Q: A helical leucine sits amid a hydrophobic patch on our target, bacterial 1-(5-phosphoribosyl)-5-[(5-phosphoribosylamino)methylideneamino] imidazole-4-carboxamide isomerase.

The target sequence is: MDVIPAIDLLGGQCVRLFQGDYDQAEVYGKDPVGMALRWAEAGAQRLHLVDLDGAKEGSPVNAEAIATIAQRLSIPVQVGGGLRDRDTVARLLDSGVERAILGTVAVERPALVEALAGEFPGQIAVGIDARSGKVATRGWLEDSGLTAVALAQQMADLGACALICTDIGRDGTLQGPNLEELRAIAAAVSIPVIASGGVGSLTDLLSLLPLEAQGVSGVIVGKALYTGAVDLQEALRAIGSGRWQDVAVDDSSRLA

The starting minibinder, 63 residues long, is: SYRFTEEEFEAGLGDPDRFRDFLRRLRRARREGAEIESDSAEFDAAAFLRYMNVDVLLDYLDR

Modelled complex:
């Protein structure tokens, strides 16, 4: 299970929103580059960035900070927010970002997802923001009843390399992940699913482990890392993917 | 052999003493080379447990 630190950028500061509400932003730092370097030094193997100024306005506004982070970190960086056209995505990936995460535009213009996934194979992910299993957009798809599962299948079929699945009702709450929804999405697709929203403890991370075999390969952790409710190094040691578990006690040839 | 159940794991997430007992039994089974069996053919208990770091988790529960 990959434990992925999140940095949300608003007005050049590191923030977290309560349930996606821009009026309930909490500031956790004024130096996003320094914050990114600290997570990488703590042992993170991927970093998740959200440009909230771009997402709010529909265009990227923190591009200089993001490019600096992507160029200075030795770990892959993924970015969402304000990515609505081919040229914006291409510039982001050219700056050193490994994956671009498409949100609202993936729902509105699915042909763009297919075109970008074809041009940038393995570099186009889709963010699925849901409440009670239904996609949350500008109200259109809530009216149509589009499910997170149906959108996940469509995006996988169009060539998305991964899905970032956020439960809006749990994001920034520390109330735990939506296991039932994640299980349903992971069962419906064959591409990696990354959990987001509600992680408040190492116990919450443990609750996701049974889903790893079903395709939930990562979890994004934001507020819990800033409050200290989750220690990143401890979490990576406890449940990080590819780790050696134990050394044999009865081996007289000492530790390897 | 050691028999794993998802119910026992899930119950342990809400009860630190039960989770500690679960982790101690798992560590003992690994040290003894016991085969890990699941209560469900649909759940791969060996894959699920493969990278779980029992010693780190026991230290976490001691705080």
């Amino acid at each position: 299970m990959d434990v992925i630190p999140a940095i949300d950028l608003l007005g050049g500061q590191c923030v977290r929103l309560f349930q996606g509400d821009y009026d309930q932003a909490e500031v956790y730092g004024k130096d996003p580059v320094g914050m990114a370097l600290r997570w990488a030094e703590a042992g993170a193997q991927r970093l998740h960035l959200v440009d909230l100024d771009g997402a709010k306005e529909g265009s990227p506004v923190n591009a200089e900070a993001i490019a600096t982070i992507a160029q200075r970190l030795s770990i892959p960086v993924q970015v969402g927010g304000g990515l609505r056209d081919r040229d914006t995505v291409a510039r982001l990936l050219d700056s050193g970002v490994e994956r671009a995460i498409l949100g609202t535009v993936a729902v509105e213009r699915p042909a763009l997802v297919e075109a970008l996934a074809g041009e940038f194979p393995g570099q186009i992910a889709v963010g699925i923001d849901a409440r009670s299993g239904k996609v949350a957009t500008r109200g259109w798809l809530e009216d149509s009843g589009l499910t997170a599962v149906a959108l996940a299948q469509q995006m996988a079929d169009l060539g998305a390399c991964a899905l970032i699945c956020t439960d809006i009702g749990r994001d920034g709450t520390l109330q735990g992940p939506n296991l039932e929804e994640l299980r349903a999405i992971a069962a419906a697709v064959s591409i990696p699913v990354i959990a987001s929203g509600g992680v408040g403890s190492l116990t919450d991370l443990l609750s996701l482990l049974p889903l790893e075999a079903q395709g939930v390969s990562g979890v994004i952790v934001g507020k819990a890392l800033y409050t200290g409710a989750v220690d990143l190094q401890e979490a990576l040691r406890a449940i990080g993917s590819g780790r050696w578990q134990d050394v044999a006690v009865d081996d007289s040839s000492r530790l390897a | 052999s050691y028999r794993f159940t998802e119910e026992e794991f899930e119950a342990g997430l809400g009860d630190p003493d039960r989770f500690r007992d679960f982790l101690r039994r798992l560590r003992r089974a690994r040290r003894e080379g016991a085969e890990i069996e699941s209560d469900s053919a649909e759940f791969d208990a060996a894959a699920f447990l493969r990278y779980m770091n029992v010693d780190v988790l026991l230290d976490y529960l001691d705080r």

How should I read your answers?

A: All structures and binding effects here are model predictions, not experimental findings. Each mutant is built on the running best, initially the starting binder, and compared with it.

Q: Is L13F a help, a hindrance, or neither?

A: A predicted hindrance. Binder loop residue Leu13 rests against target Thr203, Leu206 and Ser207. The mutant cannot be placed reliably; perhaps the rigid ring fits poorly there.

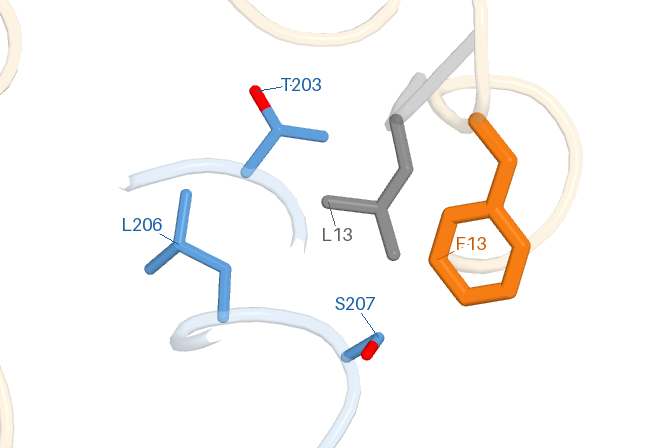
L13F overlaid on the earlier pose, with the old side chain gray, the new orange, and target Thr203, Leu206 and Ser207 blue. Each close-up shows one of several predicted models, with close polar atoms joined by dashes; the description keeps to bonds found in a majority of the models.

Q: Where does F9I stand against the running best?

A: Behind it in predicted binding, with an uncertain pose. Phe9, on the binder's first helix, covers target Leu206 and Pro210, which the smaller, branched isoleucine may struggle to span.

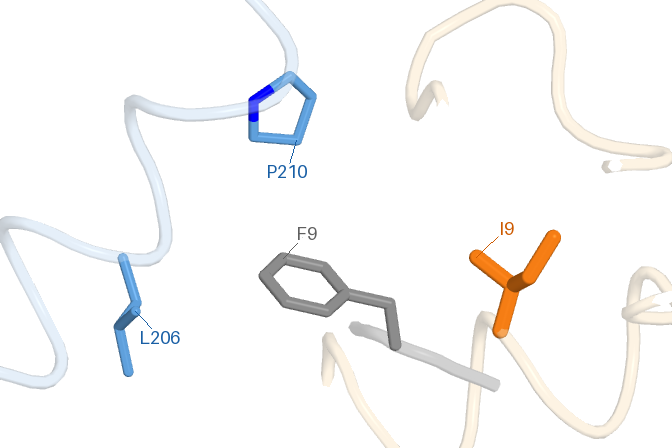
F9I overlaid on the earlier pose, beside target Leu206 and Pro210.

Q: Tighter or looser after M52N/R63K?

A: Looser, as modelled, with no dependable pose. In the binder's loops, Met52 touches target Leu209 and Arg63 forms a salt bridge with target Glu234. Asparagine sacrifices hydrophobic surface while lysine keeps the charge, but either could be responsible.

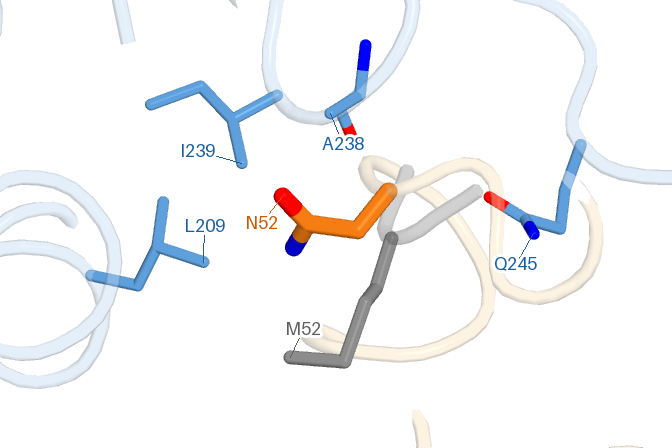
M52N overlaid on the earlier pose, near target Leu209, Ala238 and Ile239.

Q: What happens to binding with V56S?

A: Predicted binding decreases, and the pose is unclear. Val56, on the binder's fourth helix, lies against target Arg237 and Ala238. Small, polar serine probably offers less packing.

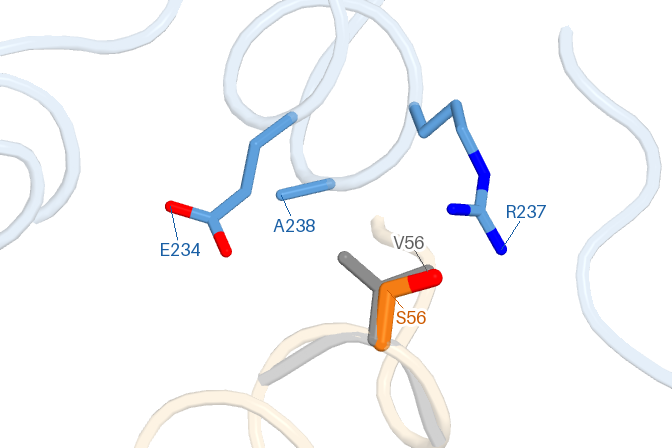
V56S overlaid on the earlier pose, beside target Arg237 and Ala238.

Q: Does V56A/L57M reduce binding?

A: Yes, in the prediction. Binder Leu57, next to Val56, nestles among target Leu202, Leu206 and Ala238. Smaller alanine or more flexible methionine might loosen this region, though no reliable structure shows how.

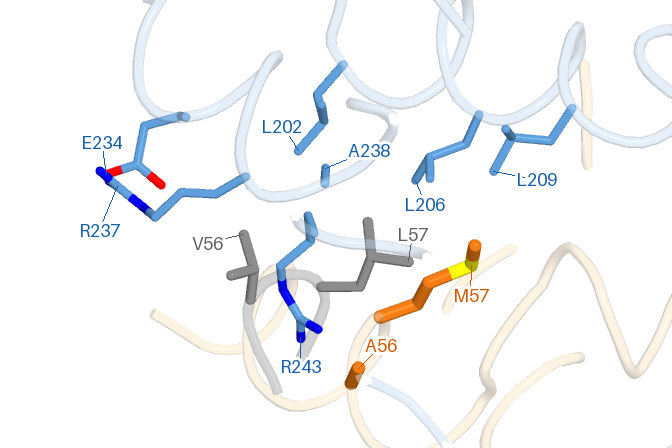
V56A/L57M with target Leu202, Leu206, Arg237 and Ala238.

Q: How does binding shift, if at all, with F43V/F48I/M52Y?

A: Downward, by prediction. Binder loop residue Phe43 grazes target Pro210, while the third helix's Phe48 covers target Leu209 and Pro210. Removing those rings or enlarging binder Met52 could spoil the fit, but the mutant's placement is uncertain.

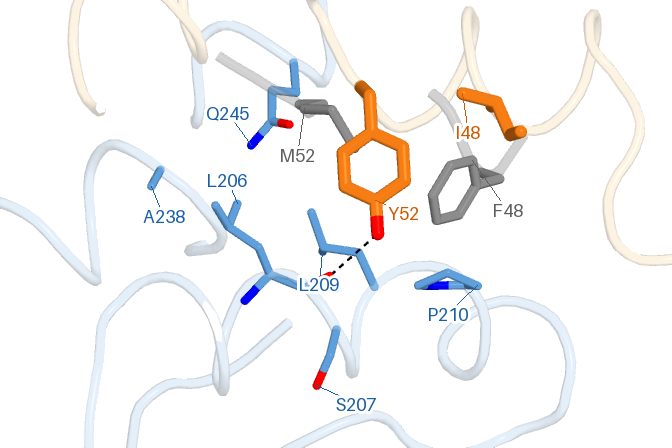
F48I and M52Y with target Leu206, Leu209 and Pro210.

Q: What is your verdict on F48L/L57F?

A: A large help to predicted binding, and it becomes the running best. Binder Leu48 retains target Leu209 and Pro210. Binder Phe57 keeps target Leu202, Leu206 and Ala238 and adds Ile239, suggesting a better-filled hydrophobic hollow. Elsewhere, binder Leu23 gains target Leu206 as binder Leu13 loses it, among other shifts. Neither substitution can take sole credit.

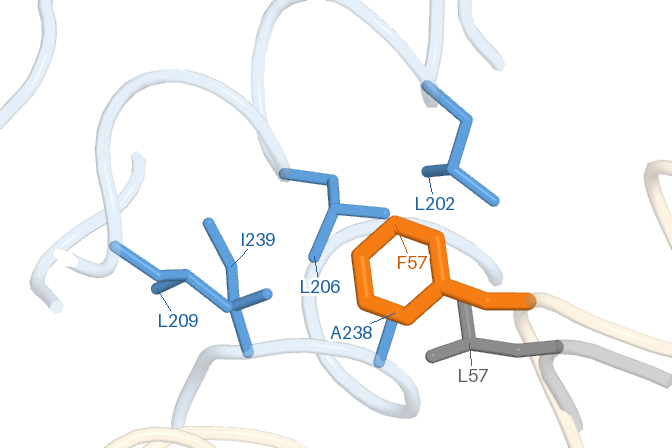
L57F among target Leu202, Leu206, Leu209, Ala238 and Ile239.

Q: Where does L48K/R63E stand?

A: Far behind in predicted binding, without a trustworthy pose. Lysine brings charge to where binder Leu48 meets target Leu209 and Pro210, and glutamate replaces the positive partner of target Glu234. Both plausibly hurt.

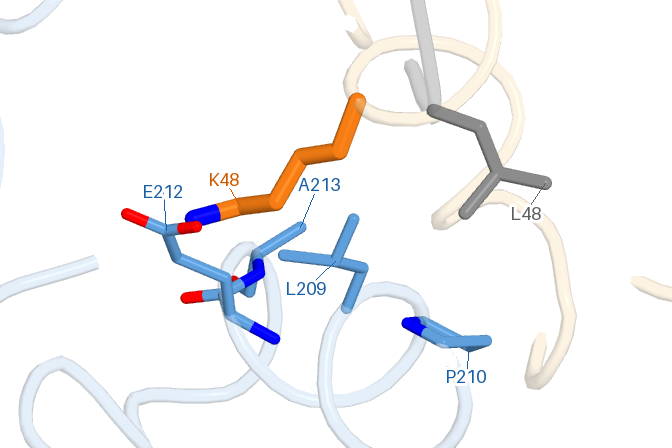
L48K overlaid on the earlier pose, near target Leu209, Pro210 and Glu212.

Q: Is binding tighter or looser after R50G?

A: Neither, really, in the model, so the running best stays. This third-helix position hydrogen-bonds to target Arg243 through its backbone, which glycine also does.

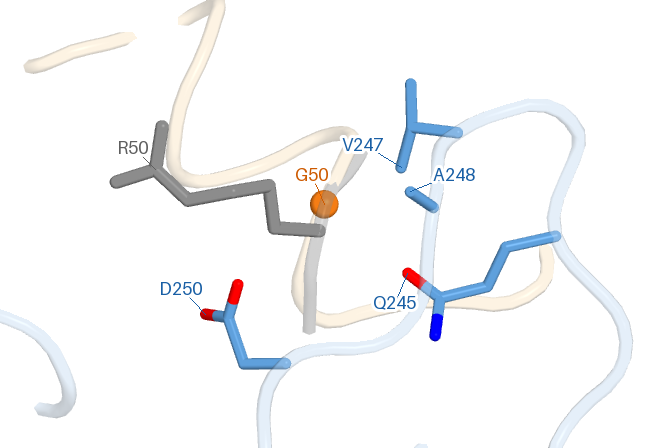
R50G with target Gln245 and Val247.

Q: Suppose Y60H goes in. What happens?

A: Computed binding decreases. On the binder's fourth helix, histidine keeps tyrosine's contact with target Leu202 and adds packing and a hydrogen bond to Glu234. These contacts do not explain the decline.

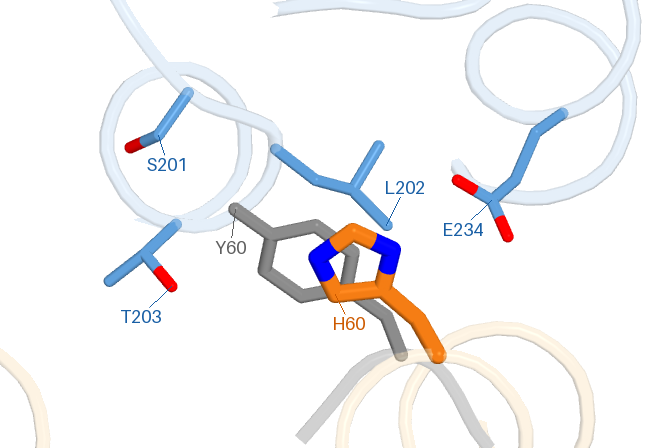
Y60H with target Leu202, Thr203 and Glu234.

Q: Does F19E reduce binding?

A: No, predicted binding increases, making this the running best. On the binder's second helix, Glu19 still lies against target Thr203 and Leu206 and now hydrogen-bonds to Thr203. A polar tip may suit this edge of the patch.

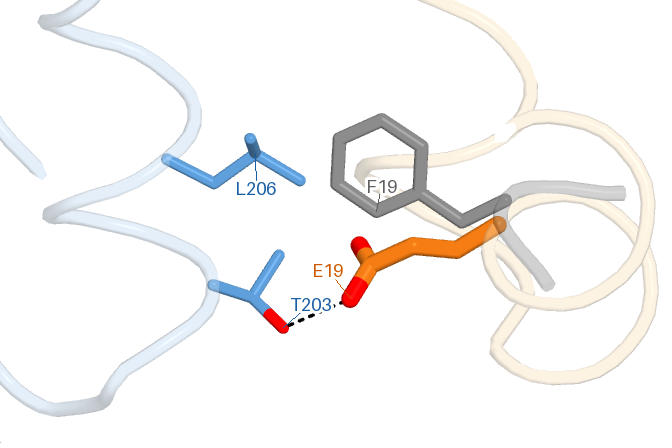
F19E beside target Thr203 and Leu206.

Q: How does binding shift with Y51H/V56E?

A: Sharply downward, as computed, leaving the pose unresolved. In the running best, binder Tyr51 on the third helix touches target Glu212 and Ala213. Shrinking that ring may matter, as may putting charge where binder Val56 meets target Ala238, even with Arg237 nearby.

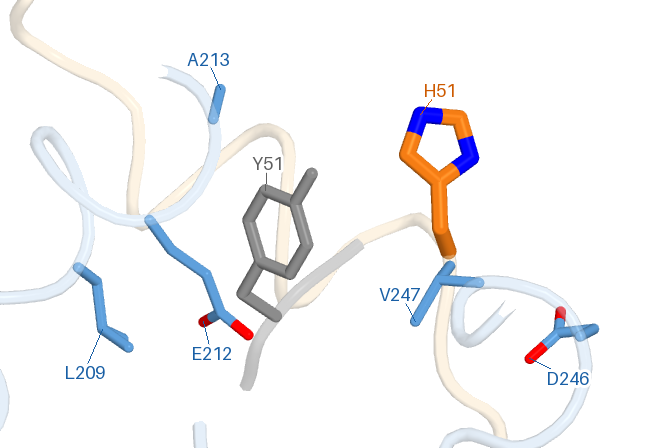
Y51H overlaid on the earlier pose, near target Glu212 and Ala213.

Q: Is E19Y/R50G/Y51A a help, a hindrance, or neither?

A: A predicted help, and all three carry forward. Binder Tyr19 loses the hydrogen bond but stays against target Thr203 and Leu206. Binder Gly50 gives up arginine's contact with target Val247, and binder Ala51 trades packing on target Glu212 and Ala213 for a backbone hydrogen bond to Arg243. Smaller side chains may let the third helix settle differently, although R50G alone makes no clear difference in the earlier design.

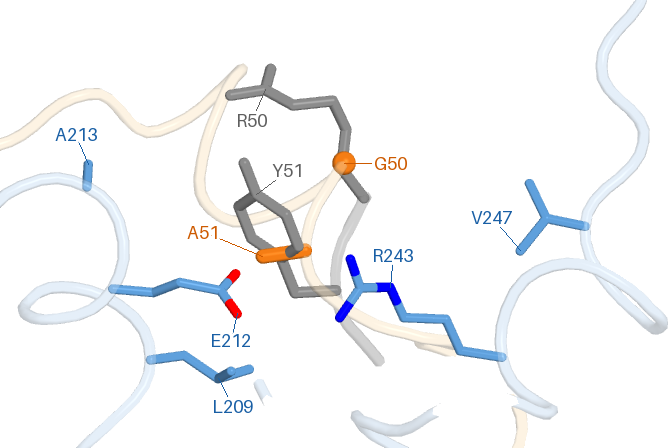
R50G and Y51A with target Glu212, Ala213, Arg243 and Val247.

Q: Where does E6F/Y19L/E42H stand?

A: Level in predicted binding, so it is not kept. The binder's first helix loses Glu6's salt bridge to target Arg183, and its loop loses Glu42's backbone hydrogen bond to target Gln214. Binder Leu19 holds target Leu206 but not Thr203. Those contacts may be dispensable, or offset by new ones, such as binder Ala51 against target Leu209.

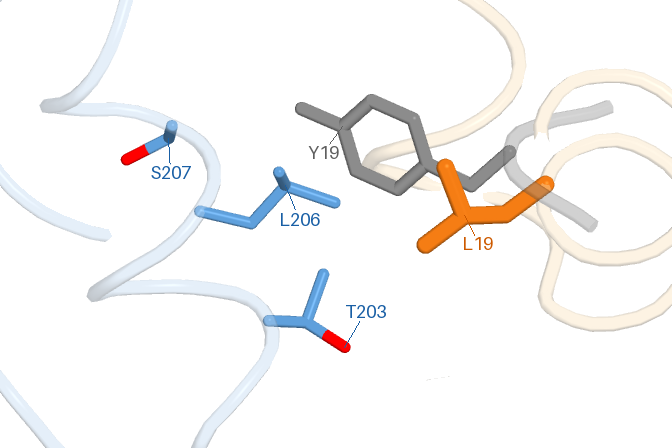
Y19L beside target Thr203, Leu206 and Ser207.

Q: Tighter or looser with R30Y?

A: Neither, as modelled, and Arg30 stays. This second-helix arginine only brushes target Val247. Tyrosine meets target Gln245, as do the backbones of binder Leu49 and Met52, without evident benefit.

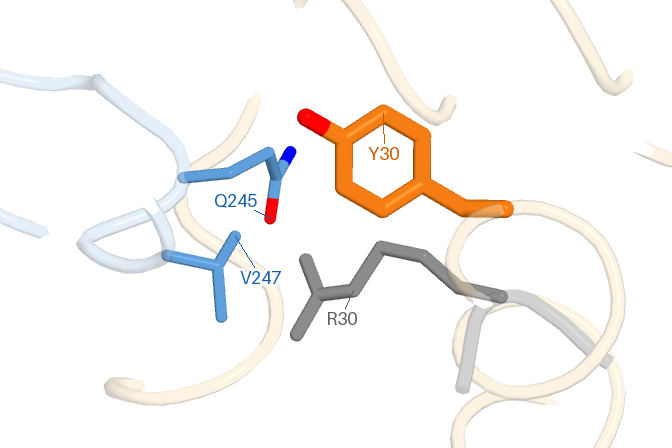
R30Y with target Gln245 and Val247.

Q: What happens to binding with N53D?

A: It is expected to stay put, so the binder keeps Asn53. Aspartate preserves this loop's backbone-to-backbone hydrogen bond with target Ala238, but loses packing on Ala238, Arg243 and Val247 and a hydrogen bond to Asp246. The backbone may be what counts here.

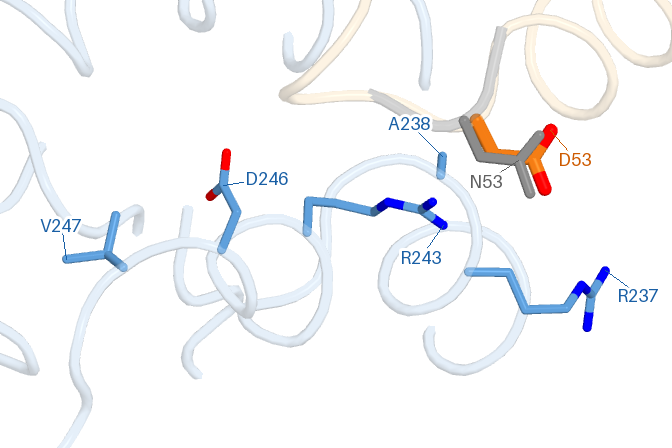
N53D with target Ala238, Arg243, Asp246 and Val247.

Q: Does E32M reduce binding?

A: No, predicted binding holds, and the running best is unchanged. Neither side chain at this second-helix position makes lasting contact with the target.

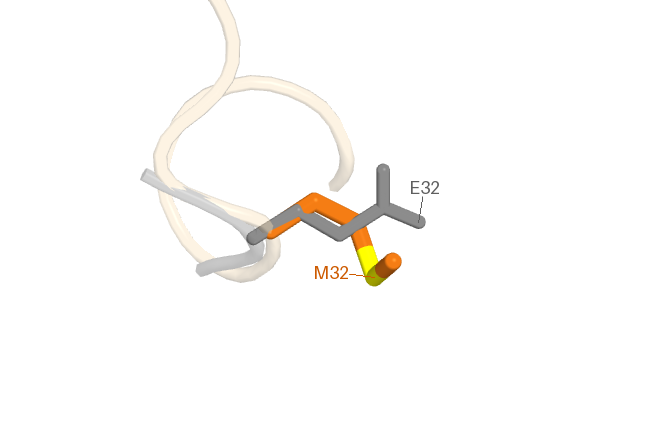
E32M, with no target residue close enough to draw.

Q: Which design comes out best overall?

A: The one carrying F19Y/F48L/R50G/Y51A/L57F, predicted to bind far better than the start, with a confidently modelled interface.

Its sequence is: SYRFTEEEFEAGLGDPDRYRDFLRRLRRARREGAEIESDSAEFDAAALLGAMNVDVFLDYLDR

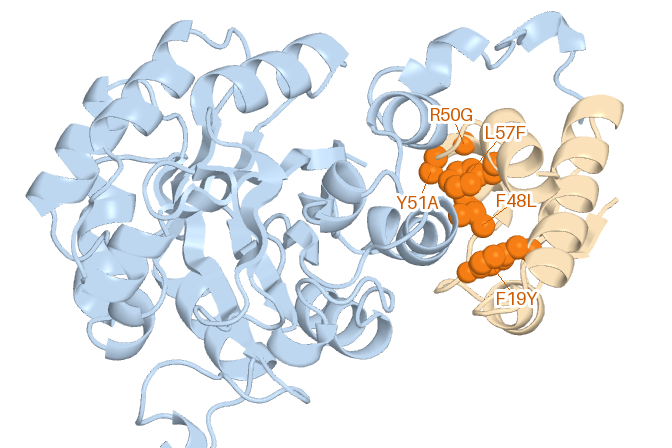
The final complex, with the target pale blue, the binder pale orange, and side chains that differ from the start as orange spheres.

Q: What does this target want from a binder?

A: The predictions favor hydrophobic cover for target Leu202, Leu206, Leu209, Pro210, Ala238 and Ile239. On the binder, that means Leu48 and Phe57 together, phenylalanine over isoleucine at 9, valine over serine at 56 and tyrosine over histidine at 60, with leucine over phenylalanine at nearby 13. Met52 and the salt-bridging Arg63 look worth keeping, though the evidence comes from combined substitutions.

Around that core, binder position 19 accepts glutamate or, in combinations, tyrosine or leucine. Small residues at 50 and 51 do well alongside Tyr19, with the backbones of 51 and 53 hydrogen-bonding to the target. The predictions most disfavor the mutants that include a charge at 48 or 56, and they do not reliably reward extra hydrogen bonds at the rim.